Side-chain replacements in a nanobody against a bacterial peptidase A2 domain-containing protein

The target is a bacterial peptidase A2 domain-containing protein.

Target sequence: MPNITTFSTGAPYIYLSIFVAADNNTLHEFDAIFDTGAPRTEFSDTALQYAGFLSATKPVILKNGLQTQKYGKIILPQIQVCGHSIGNLEVFVSHFEKSWGIDALIGLDFLRQFKVEIDYSKGCITSDTLPFVTK

Starting nanobody, numbered sequentially: QVQLVESGGGLVQAGGSLRLSCAASGSVDSIREMGWYRQAPGKQRELVAAIKRYFPDKYGDFVKGRFTISRGNAKNTVYLQMNSLSVEDTAVYYCAAGPRFRGRSDPGYWGQGTQVTVSS

Folding the sequences together gives this model.
Amino acid sequence: MPNITTFSTGAPYIYLSIFVAADNNTLHEFDAIFDTGAPRTEFSDTALQYAGFLSATKPVILKNGLQTQKYGKIILPQIQVCGHSIGNLEVFVSHFEKSWGIDALIGLDFLRQFKVEIDYSKGCITSDTLPFVTK
Amino acid sequence: QVQLVESGGGLVQAGGSLRLSCAASGSVDSIREMGWYRQAPGKQRELVAAIKRYFPDKYGDFVKGRFTISRGNAKNTVYLQMNSLSVEDTAVYYCAAGPRFRGRSDPGYWGQGTQVTVSS
Repeated sequence: MPNITTFSTGAPYIYLSIFVAADNNTLHEFDAIFDTGAPRTEFSDTALQYAGFLSATKPVILKNGLQTQKYGKIILPQIQVCGHSIGNLEVFVSHFEKSWGIDALIGLDFLRQFKVEIDYSKGCITSDTLPFVTK
Repeated sequence: QVQLVESGGGLVQAGGSLRLSCAASGSVDSIREMGWYRQAPGKQRELVAAIKRYFPDKYGDFVKGRFTISRGNAKNTVYLQMNSLSVEDTAVYYCAAGPRFRGRSDPGYWGQGTQVTVSS
């Protein structure tokens, strides 16, 4: 069955609550924008630091050197978006301004795994697994 | 930099209702989320309700539809309508505000708390 996720149609972006499981199995709720214009999912460095990932997970080394603390990529062991759990998702790490009020941008790397329908008349996103959509 | 002023607590008989209010003043530009936590003696502080723009309201599991959080029209004011109160609802209720609630320990700002006492 497809998952149905509601959102505020009056907002300037599609805002979603998402969940990330840390290495210690703590589940963190994050605020995200559902962003079909983003090729890759990005997380705020401060949100990841709050959840312990920058201190508890292996950093992804960027092309530009030996420093493992540079922001670039991290693997999230489990993320829940639109009711779907995805394991071992590689995401970019960026600095978000505190005033933006979000922790993540959910991009096409996540979205292309599903049949996704955005319905502004109902204020919902319908998402279903891809290889053979049966209903 | 942010001051939260609660009101509306007090003594009420079981089955009764109370309405809590909280107003934020000061450097309010960073406030994206407001809400209520409660703490009974000997227990950990727990979320009662939270409201933030563009997201559904949040409630603790124990609320079971009895409480409603709402936003006032004026500047950073929230209300908690508490109906069908029981003795288990007796606690100090704290207004909370900040850029984002991240569990029970990090809303940013807290009020001084208002006592709610439900007598049988």

All structures and binding effects described here are computed, and none is measured.

The first candidate replaces R with Y at position 32 and K with N at position 52. Applied to the starting nanobody, the initial baseline, the pair is predicted to strongly disfavor binding. In the baseline, R32 of CDR1 hydrogen-bonds to the backbone of target S99, and K52 of CDR2 forms a salt bridge with target D31. The candidate cannot be placed reliably, so lost charge pairing is only a plausible explanation.

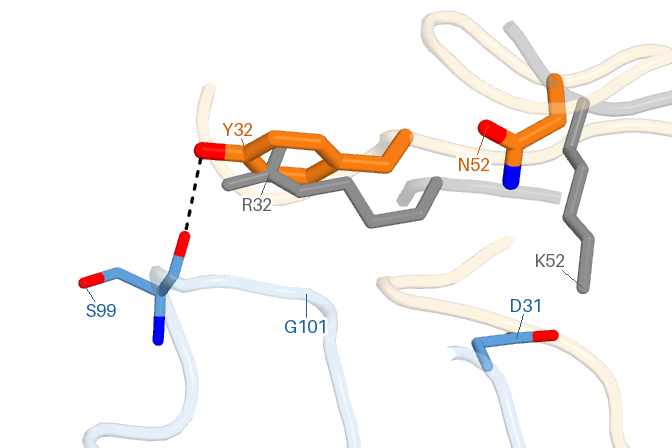
R to Y at position 32 and K to N at position 52 near target D31 and S99, with old side chains gray, new ones orange and target residues blue. In every panel, a dashed line is a polar contact in that particular model; the description keeps to bonds found in a majority of the models.

With K to L at position 52 and F to H at position 55, the nanobody is expected to associate far less readily than the baseline. Its binding geometry is uncertain. Leucine cannot form the salt bridge, and the more polar histidine may pack less well than F55 against target Y15, L16 and D31.

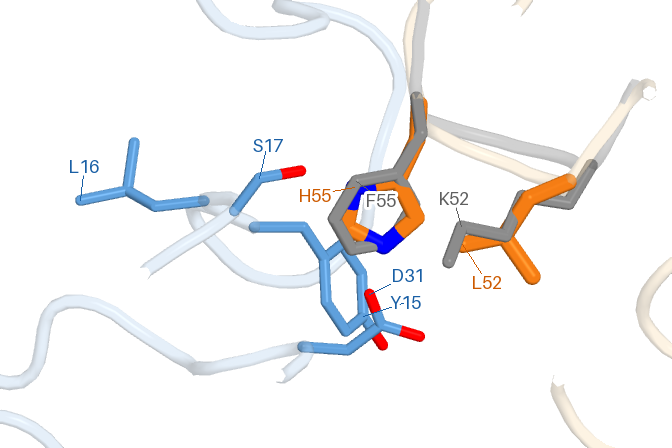
K to L at position 52 and F to H at position 55, overlaid on the baseline pose near target Y15, L16 and D31.

Replacing Y with G at position 54 lowers predicted binding potency. Y54 in CDR2 rests against target S8, A11, P12 and Y15. No dependable pose emerges, but glycine presumably leaves this patch uncovered and loosens the loop.

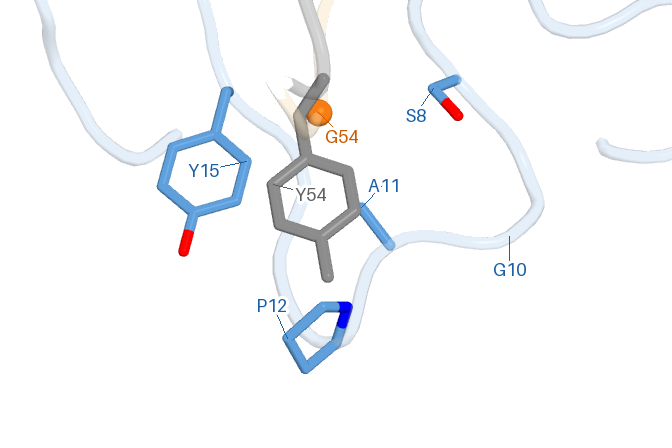
Y to G at position 54, near target S8, A11, P12 and Y15.

Together, F to V at position 55 and K to H at position 58 disfavor modelled binding. Valine offers less packing surface than F55, while K58 only grazes target E29 in the baseline. The missing ring is a likely cause, although the pose is unresolved and the replacements are not separated.

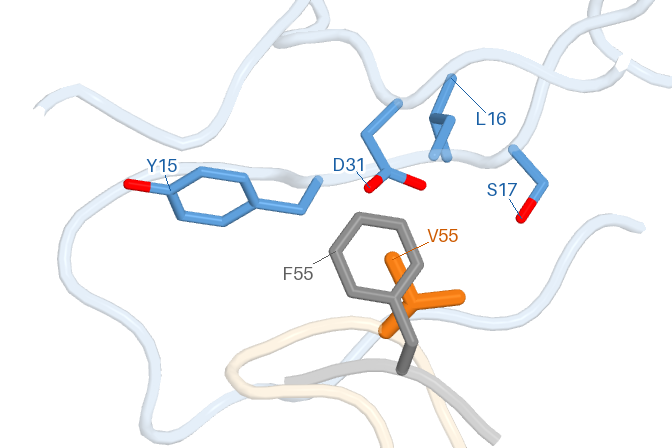
F to V at position 55, near target Y15, L16 and D31.

A candidate with Y to S at position 54 and R to I at position 102 is predicted to associate much less readily. Baseline R102 in CDR3 lies against target Y50, makes a backbone hydrogen bond to it and pairs with target D103. Losing both a ring and a charge may weaken two loops at once, though no trustworthy pose confirms this.

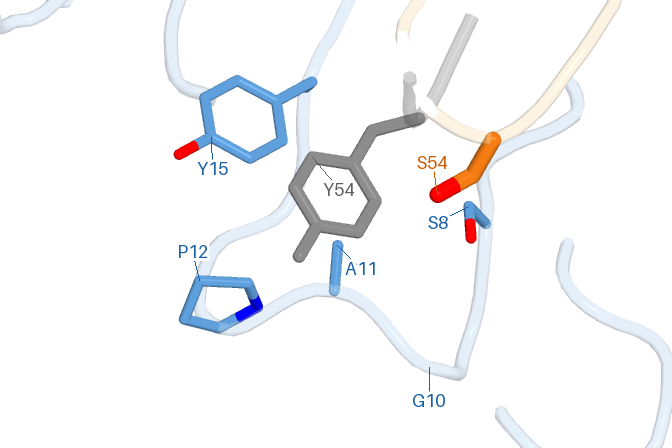
Y to S at position 54, overlaid on the baseline pose near target P12 and Y15.

F to P at position 55 renders the binder far less potent in the prediction and leaves its placement uncertain. Proline removes the ring that meets target Y15 and L16, and its constrained backbone may also distort CDR2.

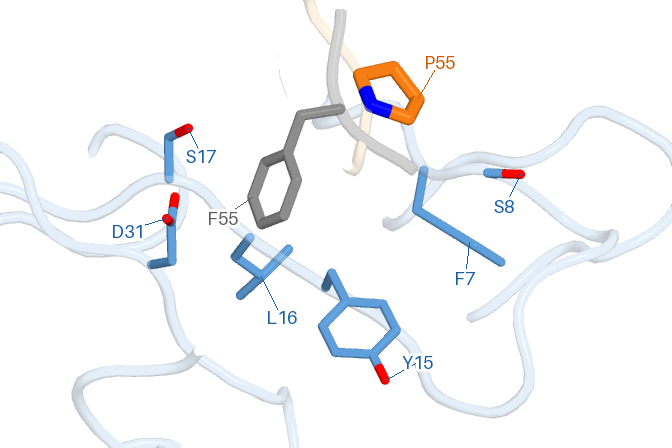
F to P at position 55, near target Y15, L16 and D31.

Combining R to N at position 32 with K to N at position 52 strongly disfavors computed binding. Again there is no reliable pose. Both candidates carrying N52 fare badly, consistent with a need for positive charge near target D31, but both also lack binder R32.

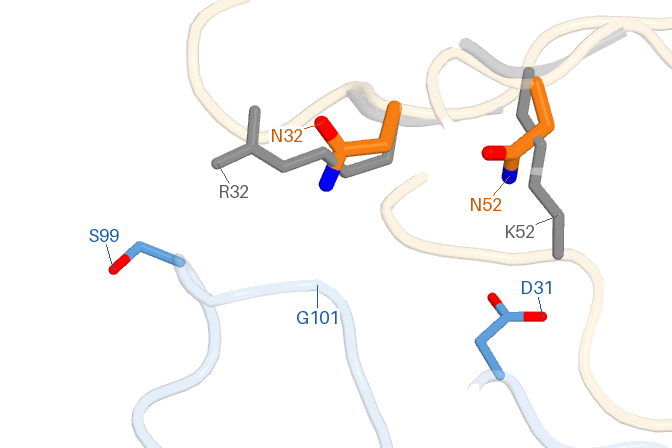
R to N at position 32 and K to N at position 52, overlaid on the baseline pose near target D31 and S99.

With R to V at position 104, the nanobody is predicted to associate more readily, and this candidate becomes the baseline. Neither residue at this CDR3 position holds a persistent target contact, so the benefit appears indirect. The pose shifts: binder R32 gains salt bridges with target D31 and D103, and binder K52 packs against D31. These gains may outweigh the packing lost at target S8, K98 and G101.

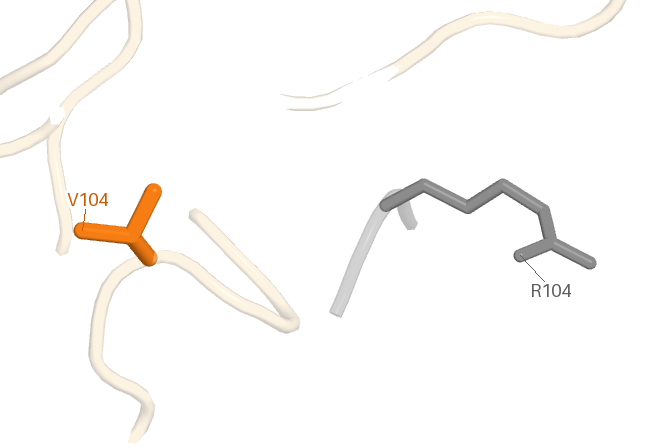
R to V at position 104, with the earlier binder overlaid on the new pose.

P to Y at position 56 reduces expected binding potency. P56 in CDR2 sits against target T6 and F7, whereas tyrosine contacts F7 and S8 and hydrogen-bonds to the F7 backbone. The binder moves, and its R100 gains a salt bridge with target D103. The cost may come from binder K58 losing its salt bridge with target E29, and binder F101 leaving target T46 and A47.

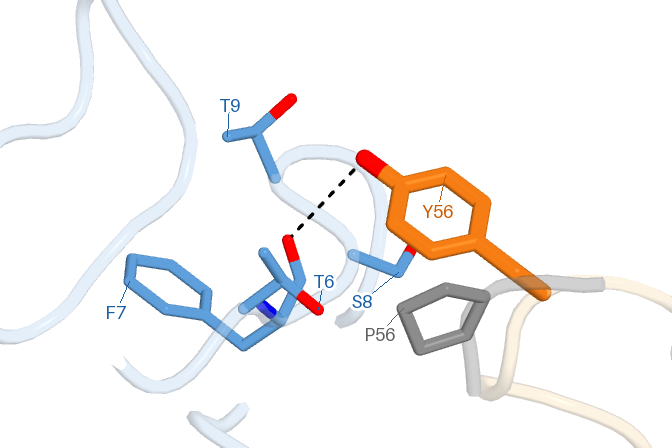
P to Y at position 56, near target T6, F7 and S8.

G to R at position 98 favors predicted binding and is carried forward with V104. Glycine makes no lasting contact from this CDR3 site, while arginine forms a salt bridge with target E29, a charge match that probably explains the gain. Elsewhere, binder R100 pairs with target D103, binder F101 makes a backbone hydrogen bond to target Y50, and binder V104 meets target F19.

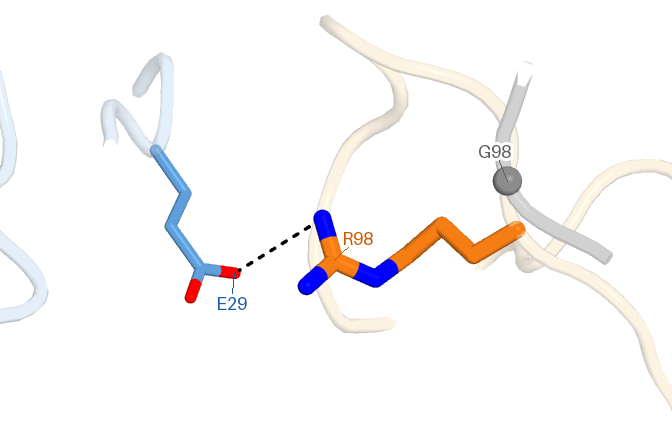
G to R at position 98, near target E29.

The candidate with R to M at position 32 and P to I at position 56 is modelled as associating less readily. Isoleucine keeps proline's contacts with target T6, F7 and S8. Uncharged methionine only brushes target D31 and G101, making the lost salt bridges to D31 and D103 the likelier cause.

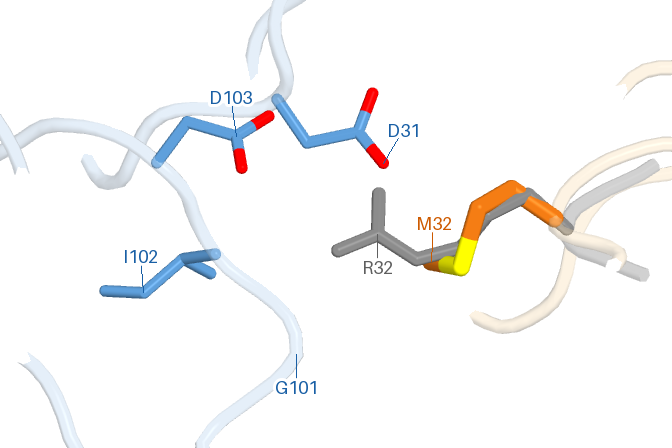
R to M at position 32, near target D31, G101 and D103.

R to S at position 32 with F to I at position 55 is expected to make the binder less potent. The short serine no longer engages target D31 or D103, and isoleucine keeps target Y15 and L16 but loses D31. Either replacement could contribute.

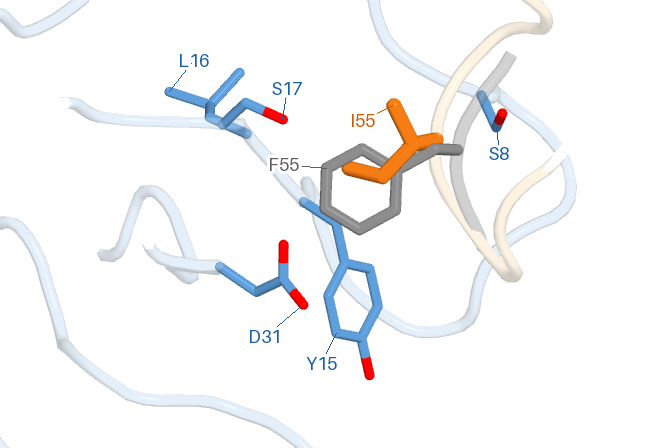
F to I at position 55, near target Y15, L16 and D31.

P to L at position 56 is roughly neutral for predicted binding and is not retained. Leucine covers target T6, F7 and S8 as proline does. Other changes appear to cancel: binder R100 trades a hydrogen bond to the backbone of target I102 for bonds to target S44 and T46, while binder K52 and V104 lose their interactions with target E29 and F19, respectively.

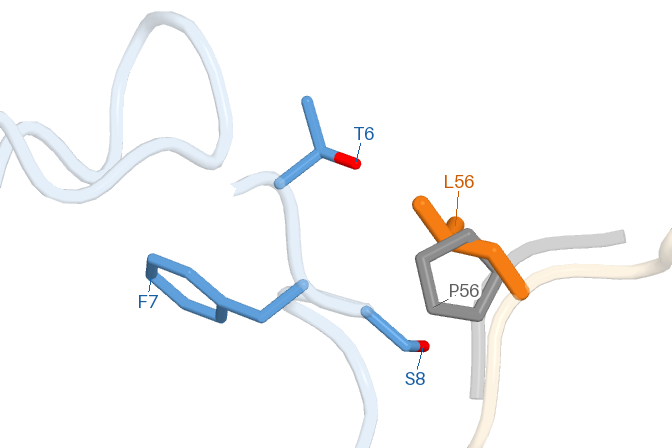
P to L at position 56, near target T6, F7 and S8.

With R to G at position 100 and R to T at position 102, the nanobody is computed to associate more readily, and both replacements enter the baseline. G100 gives up arginine's bonds to target I102 and D103 and only skims target E29. Where R102 merely grazes target Y50, T102 packs against it and forms a backbone-to-backbone hydrogen bond with E29. Binder F101 gains a backbone hydrogen bond to target H28, and binder R32 settles against target G101. The smaller residues may let CDR3 lie along the target strand, offsetting the approach of binder E33 to the like-charged E29.

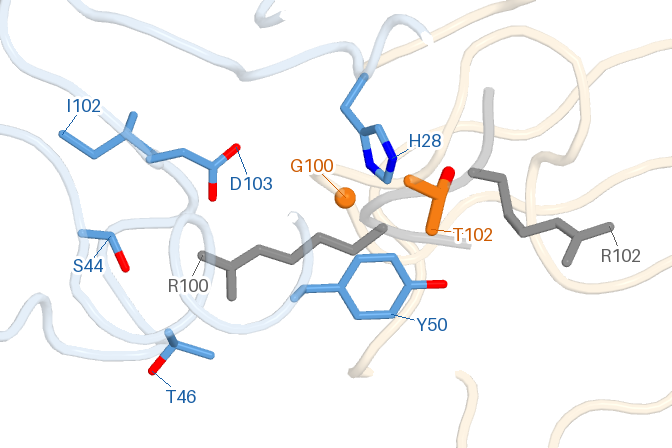
R to G at position 100 and R to T at position 102, near target H28, Y50 and D103.

G to R at position 100 lowers modelled binding potency. Arginine recovers its bonds to target I102 and D103, but binder F101 loses its backbone hydrogen bonds with target H28 and E29. Because binder T102 stays, this comparison shows that glycine itself contributes, perhaps by permitting the loop shape needed for strand pairing.

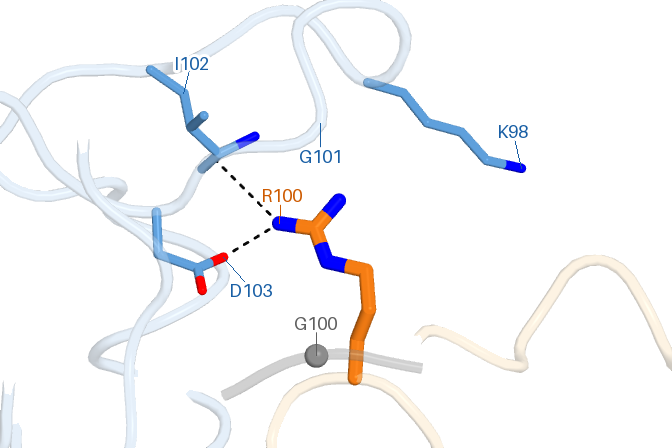
G to R at position 100, near target I102 and D103.

T to Y at position 102 with V to W at position 104 is predicted to disfavor binding. Baseline V104 nestles against target F19 and L27 and pairs with the L27 backbone, whereas tryptophan lies on target Y50. Binder Y102 has no stable contact, R98 loses its salt bridge, and F101 loses its backbone bonds. The large rings may not fit along the strand.

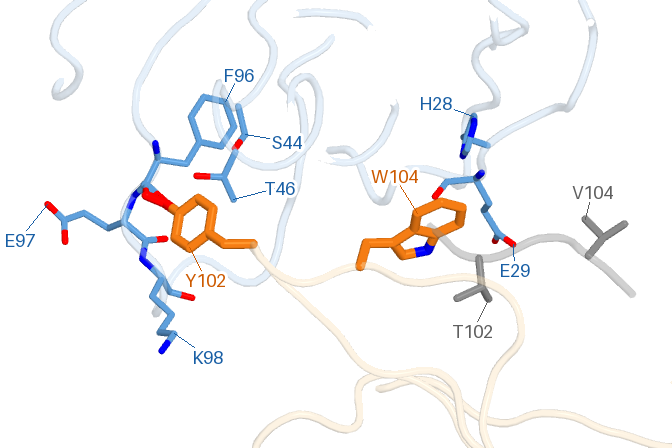
T to Y at position 102 and V to W at position 104 near target H28 and E29, with the earlier binder overlaid on the new pose.

With R to K at position 32, the binder is expected to associate far less readily. Lysine keeps the salt bridges with target D31 and D103, though not the packing against G101, so local contacts hardly explain so large a drop. Binder F101, T102 and V104, however, lose their backbone pairing with target E29 and L27. Arginine's longer reach and broad guanidinium group may hold the orientation that this pairing requires.

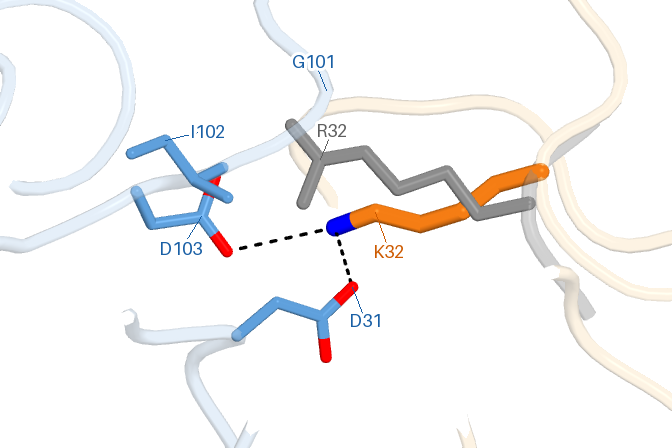
R to K at position 32, near target D31, G101 and D103.

V to Y at position 104 leaves the binder less potent in the prediction. Tyrosine keeps none of valine's contacts with target F19 and L27, and binder F101 and T102 lose their backbone bonds to the target strand. As with tryptophan, excess bulk is a plausible cause.

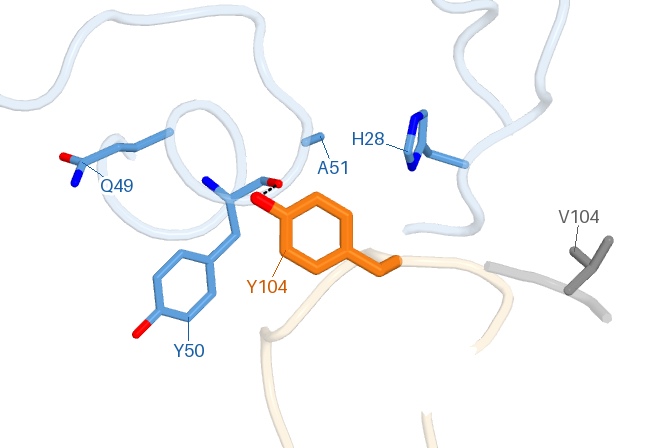
V to Y at position 104 near target H28 and Y50, with the earlier binder overlaid on the new pose.

The best design overall combines G to R at position 98, R to G at position 100, R to T at position 102 and R to V at position 104. It is predicted to bind far better than the starting nanobody, with moderate confidence in the modelled interface.

Final sequence: QVQLVESGGGLVQAGGSLRLSCAASGSVDSIREMGWYRQAPGKQRELVAAIKRYFPDKYGDFVKGRFTISRGNAKNTVYLQMNSLSVEDTAVYYCAARPGFTGVSDPGYWGQGTQVTVSS

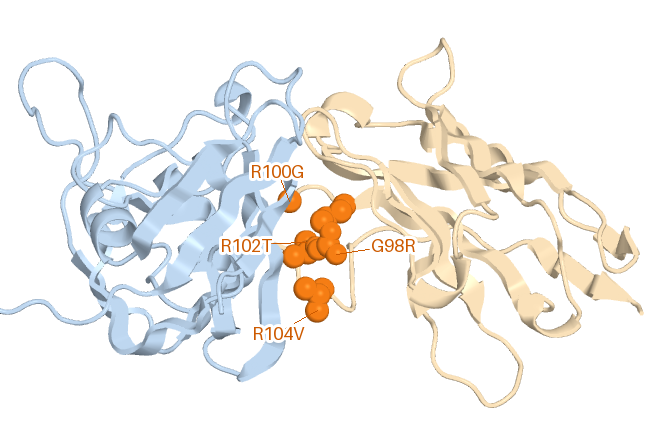
The final complex, with the target pale blue, the binder pale orange and side chains that differ from the start as orange spheres.

Against this target, the predictions favor well-placed positive charges. Binder R32 pairs with target D31 and D103, binder K52 with target E29 and D31, and binder K58 and R98 with E29. Position 32 does best with arginine, and even lysine is a poor substitute. In CDR2, aromatic Y54 and F55 cover the surface around target Y15, while proline or leucine at position 56 suits target T6 and F7.

In CDR3, the predictions favor backbone pairing with the target strand from L27 to E29, supported by glycine at position 100 and compact threonine and valine at 102 and 104. Binder F101, never replaced here, packs against target F30, T46, A47, Y50 and D103. The changes to avoid are removing the charges facing target D31, giving up the binder's Y54 or F55, and placing large rings at positions 56 or 104. Arginine at position 100 or 104 is also disfavored: although the site is acidic, an added salt bridge appears not to repay the loss of backbone pairing.